# Mutating an antibody Fv against the YcgL domain protein AHAT_33570

The target is AHAT_33570, a YcgL domain-containing protein from Alteromonadaceae. The antibody's site combines largely hydrophobic strands, a loop carrying several charged residues, and an adjoining helix.

Target sequence: MFCAVYKSLKKQQTYLYIEKKDDFSPVPASLLELMGAKELVMLVPKRPTKDFASVEINTLEAAFKEQGYYLQLPPPPENYLKQHLAAQAKAKND

Starting Fv: VH: QVQLVQSGAEVKKPGSSVKVSCKASGYTFKFYDMEWVRQAPGQGLEWMGIIIILLRYTDYNQRFKGRVTITADESTSTAYMELSSLRSEDTAVYYCARSNSEIAFALDLWGQGTLVTVSS VL: DIVMTQTPLSLSVTPGQPASISCRSSQSLLDDDGYYYLHWYLQKPGQSPQLLIYEVSNRASGVPDRFSGSGSGTDFTLKISRVEAEDVGVYYCMQTAFGTITFGQGTKLEIK

A model of the two together, with the target as the first chain:
């Protein structure tokens, strides 16, 4: 397999990716505490040796090389994006 | 109810394209990979490709490279397979199948199949 | 590419008798994790394939215990201890070990 994906039961829409199922040794203890209980939601299969990979795959491979895990946080809420764009428009007029 | 429901049979002319849909229900679509397998009349199963929906990653059997495109729409829980530059040899039943990583990536759920007939 | 070879390609069995189907791979299917990603499917006449055995020897839900799988390395076997009329169809082995998927050619089981 390529990696294992765990969902946080404590933090909504938060996923932890690790290279070996049930091997959390590369993950900082404080991060594991913040995630709380975890549920394995899938394993990602091995990929063939190919020139093409998705942006998501490339992000995972870079994170695995750098730190041995990847933490996926929820996307910003739609209202937050609208508020951010509105704040940018106000700043431009001031 | 856990199921995969595919679009209906199609008759196509050589040189055209076909796009088969596969609608999933009863499970979390993005947590399972979707695979496409075809079967020519009287023949065995031939793997066409996979989409890892969570990671937006696709890979294809090299025999179809350049002719097959697999996509997924998470908002409708629907996967698609498009085969272009159709030939008579592409006459087959096309299946979508769910890969389940909890059981070693076995294909534990299959669509009903879509017959694509390519004739002049 | 890993070639999966099934033998026999066809067999005819008297009801109540055993059947055995071999699947051999062109290279070892042992993954770095120590697992074999080798599965068996049955396609009954006029139906989609259905999962019978996953990961060499585990029966899928609802599969009778007269079906069993075994093997390692490059050599895998599906056995039916007592063939019944409902077992008619084409049996396929499949490997998923190395980022590609390969099916065997299929073994057609018929009742004498």
């Amino acid at each position: 397999m390529f990696c294992a994906v765990y969902k946080s039961l404590k933090k909504q829409q938060t996923y932890l990716y690790i290279e070996k199922k049930d091997d959390f040794s590369p993950v900082p203890a404080s991060l594991l505490e913040l995630m709380g209980a975890k549920e394995l939601v899938m394993l990602v299969p091995k990929r063939p040796t190919k020139d093409f990979a998705s942006v998501e795959i490339n992000t995972l491979e870079a994170a695995f090389k750098e730190q041995g895990y990847y933490l996926q946080l929820p996307p910003p809420p739609e209202n937050y994006l609208k508020q951010h764009l509105a704040a940018q428009a106000k700043a431009k007029n001031d | 109810q856990v199921q995969l429901v595919q679009s209906g049979a199609e008759v196509k002319k050589p040189g055209s394209s076909v796009k088969v849909s596969c609608k999933a229900s009863g499970y979390t679509f993005k947590f399972y990979d979707m695979e496409w397998v075809r079967q020519a009349p009287g023949q065995g199963l031939e793997w066409m490709g996979i989409i890892i929906i969570l990671l937006r990653y696709t890979d294809y059997n090299q025999r179809f490279k350049g002719r097959v495109t697999i996509t997924a729409d998470e908002s409708t829980s629907t996967a698609y397979m498009e085969l272009s530059s159709l030939r008579s040899e592409d006459t087959a039943v096309y299946y979508c199948a769910r890969s389940n990583s909890e059981i070693a990536f076995a294909l534990d759920l299959w669509g009903q199949g879509t017959l694509v007939t390519v004739s002049s | 590419d890993i070639v999966m070879t099934q033998t026999p390609l066809s067999l005819s069995v008297t009801p109540g008798q055993p059947a055995s189907i071999s699947c051999r791979s062109s290279q070892s299917l042992l993954d770095d994790d120590g697992y074999y990603y080798l599965h068996w499917y049955l396609q009954k006449p006029g139906q989609s394939p259905q999962l019978l055995i996953y990961e060499v020897s585990n029966r899928a839900s609802g599969v009778p215990d007269r079906f069993s799988g075994s093997g390692s390395g490059t050599d895998f076997t599906l056995k039916i201890s007592r063939v019944e009329a409902e077992d008619v169809g084409v049996y396929y082995c499949m490997q998923t070990a190395f980022g590609t998927i390969t099916f065997g050619q299929g073994t057609k089981l018929e009742i004498k």

All structures and outcomes here come from computational prediction, so real binding may differ. Numbering is sequential along each chain, and residues without a heavy-chain or light-chain label belong to the target. Each round mutates the reference, meaning the best design so far, and is compared with it.

## Round 1: heavy-chain D59K + light-chain D33S

Heavy-chain D59 rests against target P48, and light-chain D33 hydrogen-bonds to the backbone of target M1. With lysine and serine in their places, the predicted hold on the target loosens sharply.

The lysine still meets P48, but the serine has no steady contact, and light-chain D31 and D32 lose their salt bridges to target K46. Removing negative charge near this basic loop is a plausible cause. The reference stays.

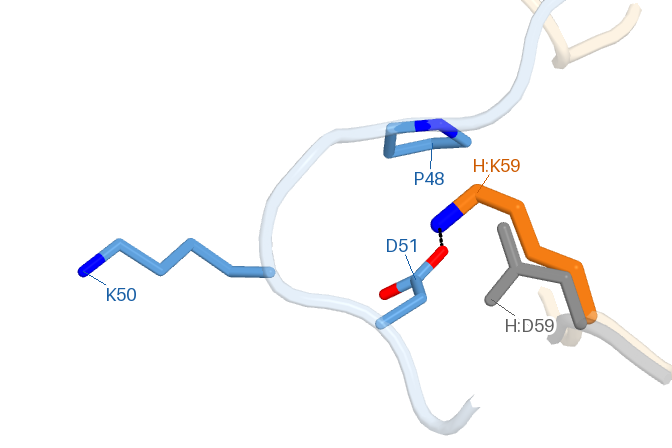
Heavy-chain D59K beside target P48, K50 and D51, with the old side chain gray, the new one orange and the target blue. Throughout, dashed lines are the polar contacts of just the one model drawn; the description keeps to bonds found in a majority of the models.

## Round 2: heavy-chain S101D + light-chain D32W

Heavy-chain S101 touches target L43 and hydrogen-bonds to its backbone, while light-chain D32 pairs with target K46. Introducing aspartate and tryptophan, respectively, greatly lowers predicted affinity, and both are dropped.

The variant cannot be placed reliably on the target. Burying a charge against the strand and removing a partner for K46 could both contribute.

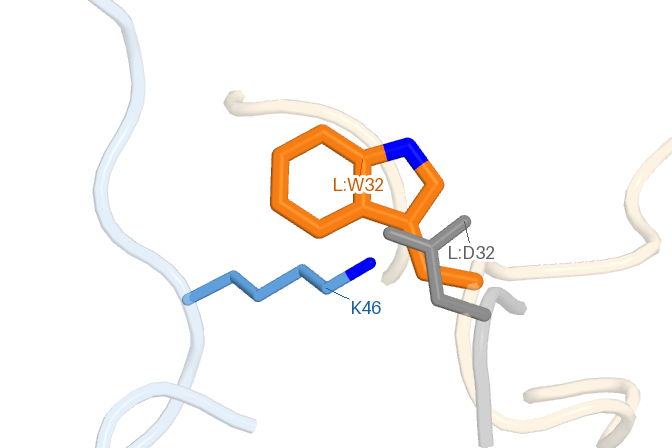
Light-chain D32W near target K46, with the variant overlaid on the earlier pose.

## Round 3: light-chain T96S + A97L

Neither of these CDR-L3 residues has a steady target contact. Here the switch to serine and leucine raises predicted binding, and the variant becomes the reference.

The new side chains make no steady contact either. Nearby light-chain F98 now meets target K46, while heavy-chain D59 leaves target P48. The benefit may be indirect, through loop shape.

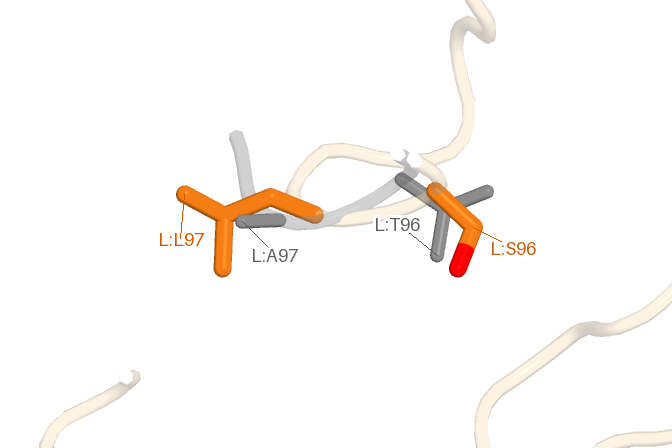
Light-chain T96S + A97L, with no target residue close enough to draw.

## Round 4: heavy-chain E102R + light-chain Y35D

Heavy-chain E102 has no steady partner, and light-chain Y35 only grazes target K21. With arginine and aspartate there, the Fv is predicted to bind more strongly than the reference, so both carry forward.

The arginine lies against target L40 and V41, while the aspartate stays out of contact. Heavy-chain D59 gains a salt bridge to target R47, and light-chain G99 gains a backbone hydrogen bond to it, though some CDR-H2 packing goes. Arginine's reach probably helps, but the mutations are not tested separately.

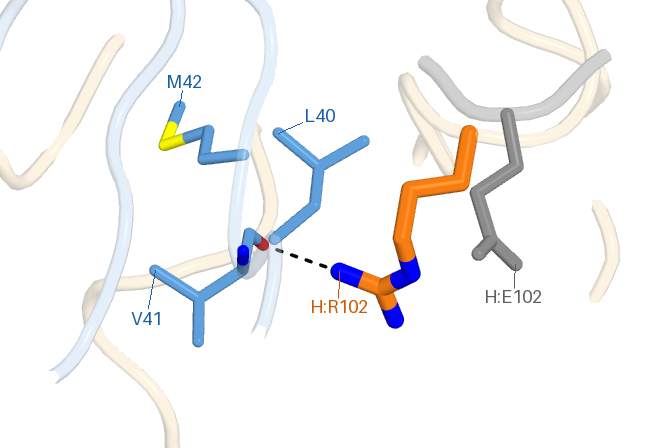
Heavy-chain E102R beside target L40, V41 and M42.

## Round 5: heavy-chain Y57T + R102S, light-chain F98L + G99K

Heavy-chain Y57 covers target R47, F52 and I57, and heavy-chain R102 covers target L40 and V41. Light-chain F98 meets target P48, and light-chain G99 bonds to target R47. Grafting all four mutations onto the reference greatly loosens its modelled grip, so none is kept.

The threonine retains only I57, the serine loses contact, and the leucine merely brushes the loop. The lysine reaches R47 and P48, but heavy-chain D59 loses its salt bridge. Shortening several interface side chains probably sacrifices too much packing.

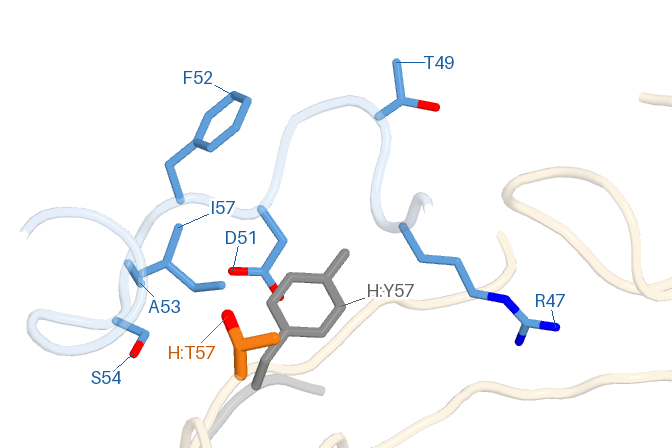
Heavy-chain Y57T among target residues including R47, F52 and I57.

## Round 6: light-chain Y36T + I101L

Neither original residue steadily touches the target. The computed effect of substituting threonine and leucine is unfavorable, and the reference stands.

Both positions remain out of contact, yet heavy-chain R102 leaves target L40 and V41, and CDR-H2 packing rearranges. This suggests a shift in how the Fv sits.

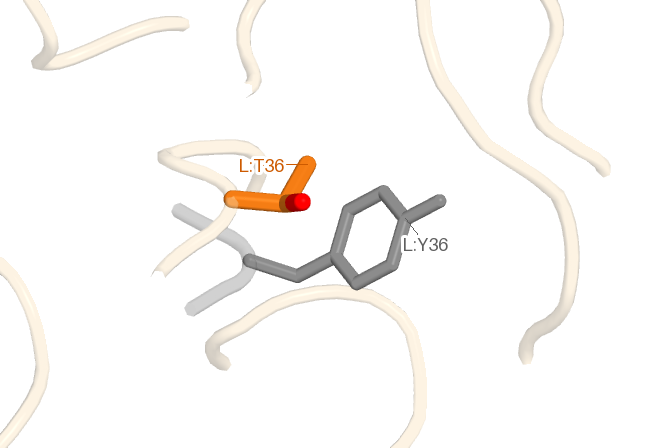
Light-chain Y36T, with no target residue within drawing range.

## Round 7: heavy-chain Y32H + D33S

Heavy-chain Y32 has no steady contact, and heavy-chain D33 just brushes target M42. With histidine and serine there, the predicted hold loosens greatly, and the variant is set aside.

Both new residues skim M42. Heavy-chain R102 trades its packing against target L40 and V41 for a hydrogen bond to the L40 backbone, and heavy-chain L55 leaves target F2. These mixed changes do not readily explain so large a loss.

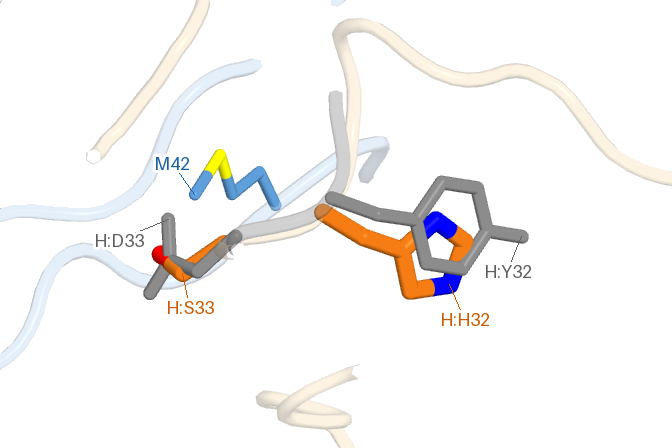
Heavy-chain Y32H + D33S beside target M42.

## Round 8: heavy-chain Y32H + D33S, light-chain T100P + I101L

The same heavy-chain pair now comes with mutations at light-chain T100, which grazes target R47 and P48, and light-chain I101, which has no steady contact. Introducing all four raises predicted affinity, giving a new reference.

The proline sits against target T49 and the leucine against R47. Heavy-chain E35 replaces heavy-chain D59 as the salt-bridge partner of R47, and heavy-chain I52 gains target V44 and P45. Since the heavy-chain pair alone fares badly, the light-chain pair makes the difference here, perhaps by settling R47 between the chains.

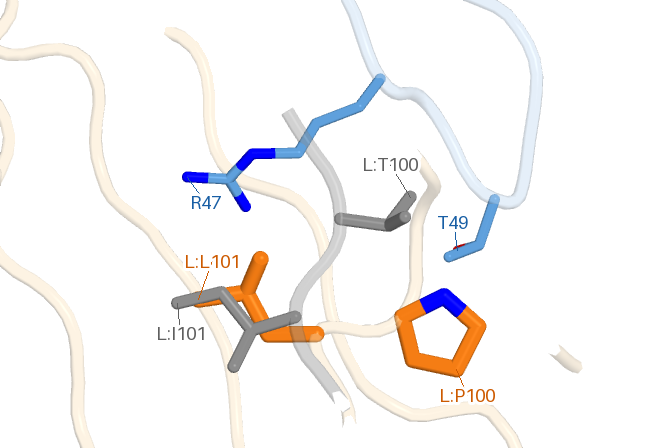
Light-chain T100P + I101L beside target R47 and T49, with the old binder overlaid on the new pose.

## Round 9: heavy-chain F31I + R56K

Heavy-chain F31 lies against target Y15 and V41, and heavy-chain R56 forms a salt bridge with target E56. Here isoleucine and lysine lower predicted binding steeply, and neither is retained.

The isoleucine reaches only V41, and the lysine touches E56 without the salt bridge. Either loss could matter: preserving hydrophobicity or charge does not guarantee the same geometry.

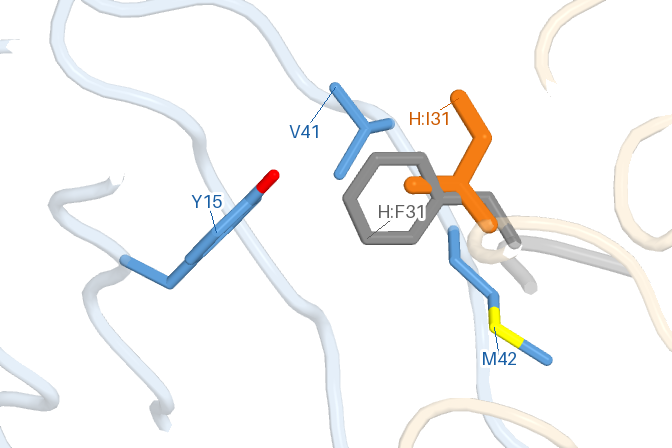
Heavy-chain F31I beside target Y15, V41 and M42.

## Round 10: heavy-chain S33A + R102F, light-chain D35Y + G99I

Heavy-chain R102 touches target L40 and bonds to its backbone. Heavy-chain S33 skims target M42 and P45, light-chain G99 skims target R47 and T49, and light-chain D35 has no steady partner. With all four mutated, the Fv is expected to bind far more weakly than the reference, which stays.

The phenylalanine spreads across target L40, V41 and M42 but cannot make the hydrogen bond. The isoleucine meets R47, which loses its salt bridge to heavy-chain E35. The added hydrophobic contact apparently fails to repay the polar losses.

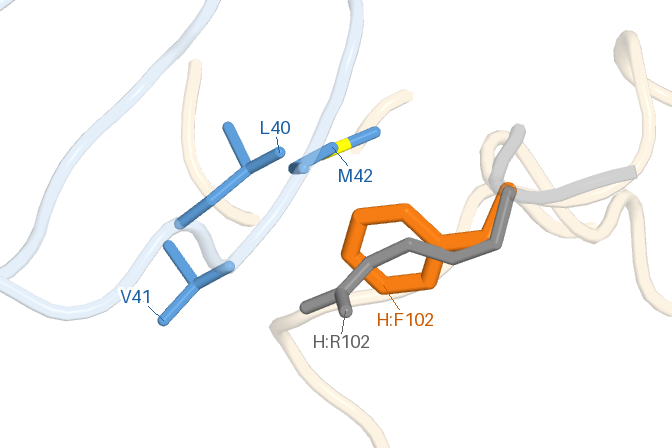
Heavy-chain R102F beside target L40, V41 and M42.

## Round 11: heavy-chain H32L + E35W

Heavy-chain H32 lightly touches target M42, while heavy-chain E35 pairs with target R47. Grafting in leucine and tryptophan greatly weakens the predicted grip, and both are discarded.

No dependable binding arrangement emerges. A reasonable suspicion is that tryptophan removes the charge partner of R47 and crowds its space.

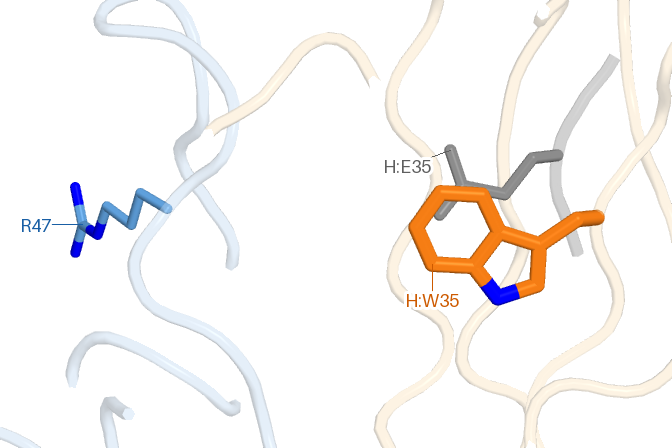
Heavy-chain E35W beside target R47.

## Round 12: heavy-chain H32W + F105M

Heavy-chain H32 grazes target M42, and heavy-chain F105 covers target L43, V44 and P45. The computed effect of tryptophan and methionine is roughly neutral, so the reference is unchanged.

The tryptophan still only grazes M42, and the methionine keeps just P45. Gains elsewhere, including heavy-chain F31 and L54 against target M42, may offset the lost packing.

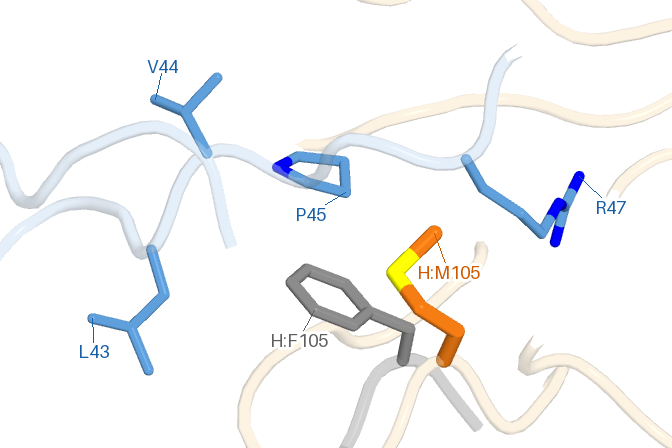
Heavy-chain F105M beside target L43, V44, P45 and R47.

## Round 13: heavy-chain E35D + T58P + S101T, light-chain L97D

Heavy-chain E35 pairs with target R47, and heavy-chain S101 bonds to target L43. Heavy-chain T58 and light-chain L97 brush target K50 and R47, respectively. With these four mutations, the modelled hold loosens sharply, and none carries forward.

The threonine preserves the L43 contacts and the proline gains target F52, but neither aspartate steadily touches the target. Heavy-chain D59 also loses target T49. Aspartate at heavy-chain 35 may simply be too short to reach R47.

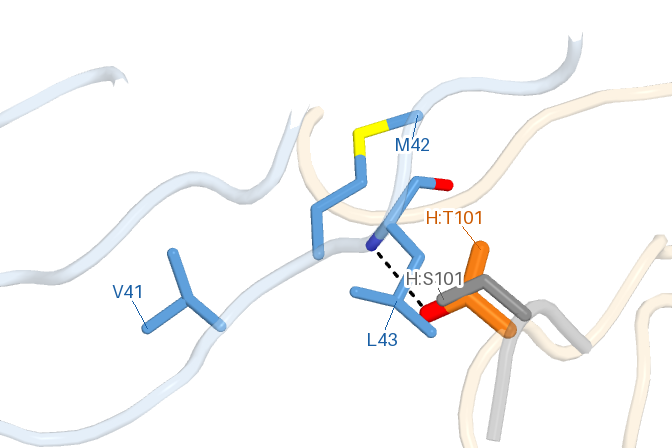
Heavy-chain S101T beside target V41, M42 and L43.

## Round 14: heavy-chain S33A + R102L + F105Y, light-chain S96N

Heavy-chain R102 bonds to target L40, and heavy-chain F105 spans target L43 to P45. Heavy-chain S33 and light-chain S96 make only glancing contacts. Introducing the four mutations lowers predicted affinity, leaving the reference in place.

The leucine covers L40 to M42 without the hydrogen bond, while the tyrosine touches P45 and bonds to the L43 backbone. The alanine and asparagine lack steady contacts. Heavy-chain E35 loses its salt bridge and heavy-chain I52 leaves target V44 and P45, which may outweigh the gains.

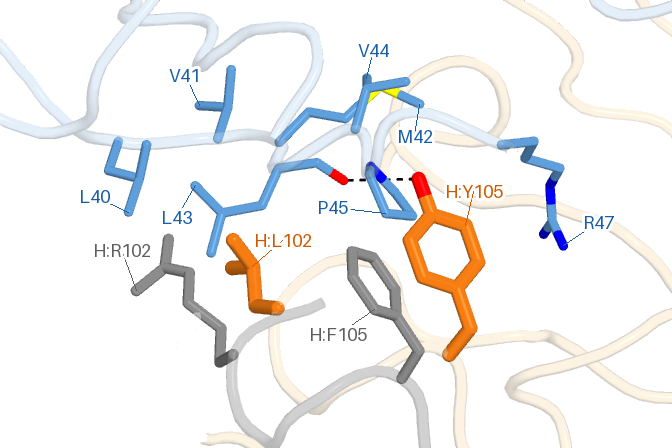
Heavy-chain R102L + F105Y along target L40 to P45, with R47.

## Round 15: heavy-chain R102F + light-chain G99I

This pair from round 10 replaces the arginine bonded to target L40 and the glycine skimming target R47 and T49. Here it lowers predicted binding greatly and is not kept.

The phenylalanine covers L40 to L43 and the isoleucine meets R47, but the L40 hydrogen bond and the heavy-chain E35 salt bridge vanish again. The pair alone suffices for a large loss, probably through those polar contacts, though each mutation's share is unknown.

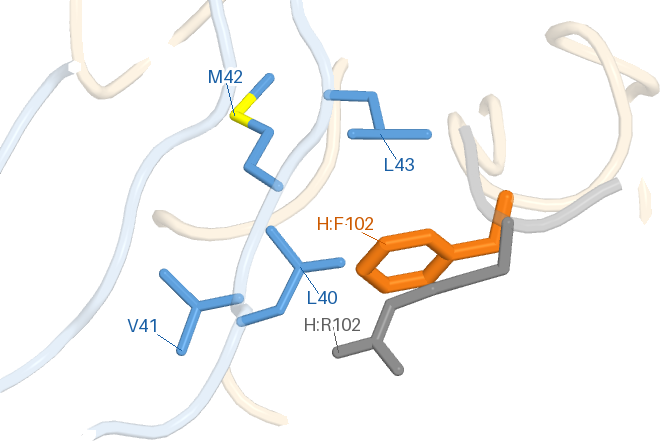
Heavy-chain R102F beside target L40, V41, M42 and L43.

## Round 16: heavy-chain R56H + Y57F

Heavy-chain R56 pairs with target E56, and heavy-chain Y57 rests on target F52 and I57. With histidine and phenylalanine, the Fv is predicted to bind about as strongly as the reference, which is retained.

The histidine hydrogen-bonds to E56, and the phenylalanine keeps the tyrosine's partners while adding target K50. A hydrogen bond can apparently stand in for the salt bridge here, and the tyrosine hydroxyl seems dispensable.

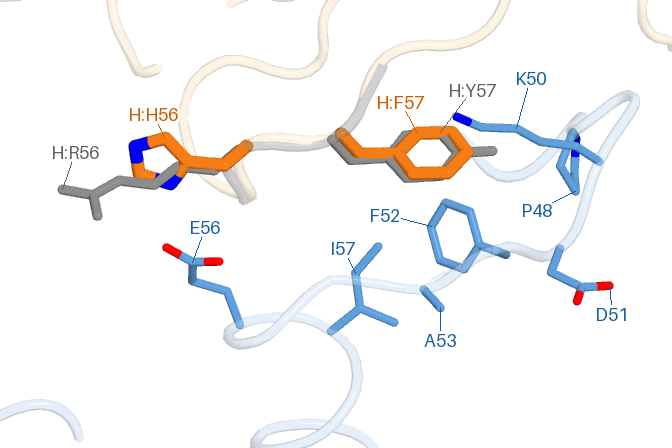
Heavy-chain R56H + Y57F among target residues including K50, F52, E56 and I57.

## Round 17: heavy-chain R56Y + light-chain L101E

Heavy-chain R56 bridges to target E56, and light-chain L101 lies against target R47. Grafting tyrosine and glutamate onto the reference loosens its predicted grip greatly, so both are dropped.

The tyrosine touches E56 without a polar bond. The glutamate forms a salt bridge with R47, but heavy-chain E35 loses its own, suggesting that the acids compete. Heavy-chain L55 also leaves target E56 and L60.

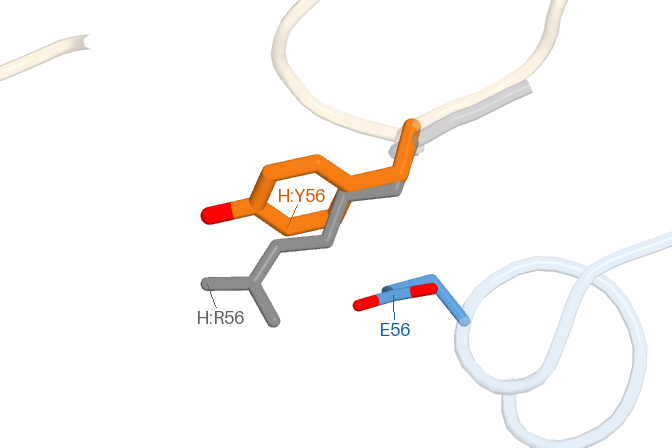
Heavy-chain R56Y beside target E56.

## Round 18: heavy-chain E35H + D59Q + F105M, light-chain F98Y

Heavy-chain E35 pairs with target R47, which light-chain F98 grazes. Heavy-chain D59 touches target P48 and hydrogen-bonds to T49, and heavy-chain F105 covers target L43 to P45. The computed effect of mutating all four is strongly unfavorable, and the reference stays.

The pose is too uncertain to read contacts from. Since heavy-chain F105M is tolerated in round 12, losing the acids that engage the target loop is the likelier cause.

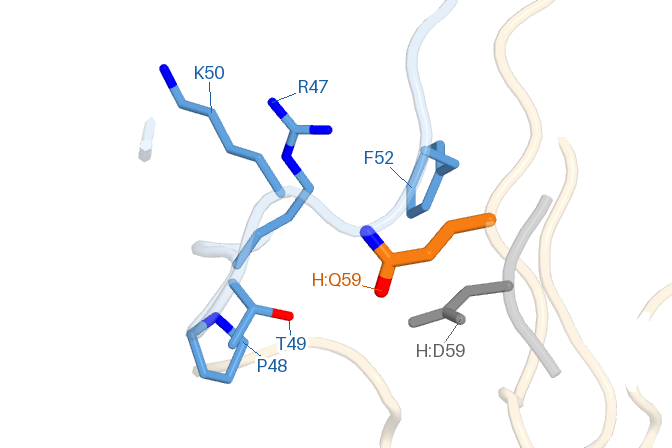
Heavy-chain D59Q beside target R47, P48, T49, K50 and F52.

## The resulting design

The best design is the round 8 variant, predicted to bind far better than the start, with a confidently modelled interface. It carries heavy-chain Y32H + D33S + E102R and light-chain Y35D + T96S + A97L + T100P + I101L.

Final Fv: VH: QVQLVQSGAEVKKPGSSVKVSCKASGYTFKFHSMEWVRQAPGQGLEWMGIIIILLRYTDYNQRFKGRVTITADESTSTAYMELSSLRSEDTAVYYCARSNSRIAFALDLWGQGTLVTVSS VL: DIVMTQTPLSLSVTPGQPASISCRSSQSLLDDDGDYYLHWYLQKPGQSPQLLIYEVSNRASGVPDRFSGSGSGTDFTLKISRVEAEDVGVYYCMQSLFGPLTFGQGTKLEIK

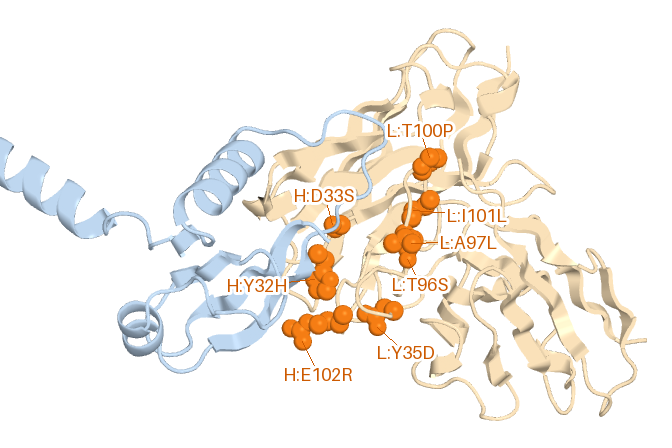
The whole final complex, with the target pale blue, the binder pale orange and side chains that differ from the start as orange spheres.

## What this target wants from a binder

Because mutations arrive in groups, preferences at single positions are inferences. Along the strands, the predictions favor hydrophobic packing combined with hydrogen bonds to the target backbone. Aromatic heavy-chain F31 covers target Y15 and V41, heavy-chain L54 meets target Y17, and heavy-chain I52 and F105 cover target V44 and P45. Heavy-chain S101 and R102 supply the bonds to target L43 and L40.

At the loop, they favor holding target R47 with a glutamate at heavy-chain 35 and a nonpolar neighbor, light-chain L101. Target T49 takes hydrogen bonds from heavy-chain D59, Y60 and Q62, and packing from light-chain P100.

Around the helix, they favor hydrophobic heavy-chain L55, an aromatic ring at heavy-chain 57, and a residue at heavy-chain 56 that makes a polar bond to target E56, as arginine and histidine do.

The predictions argue against shortening or replacing heavy-chain E35, adding a rival acid beside it, stripping acids from around the basic loop, shrinking the rings at heavy-chain 31 and 57, or trading the hydrogen bond of heavy-chain R102 for more hydrophobic contact.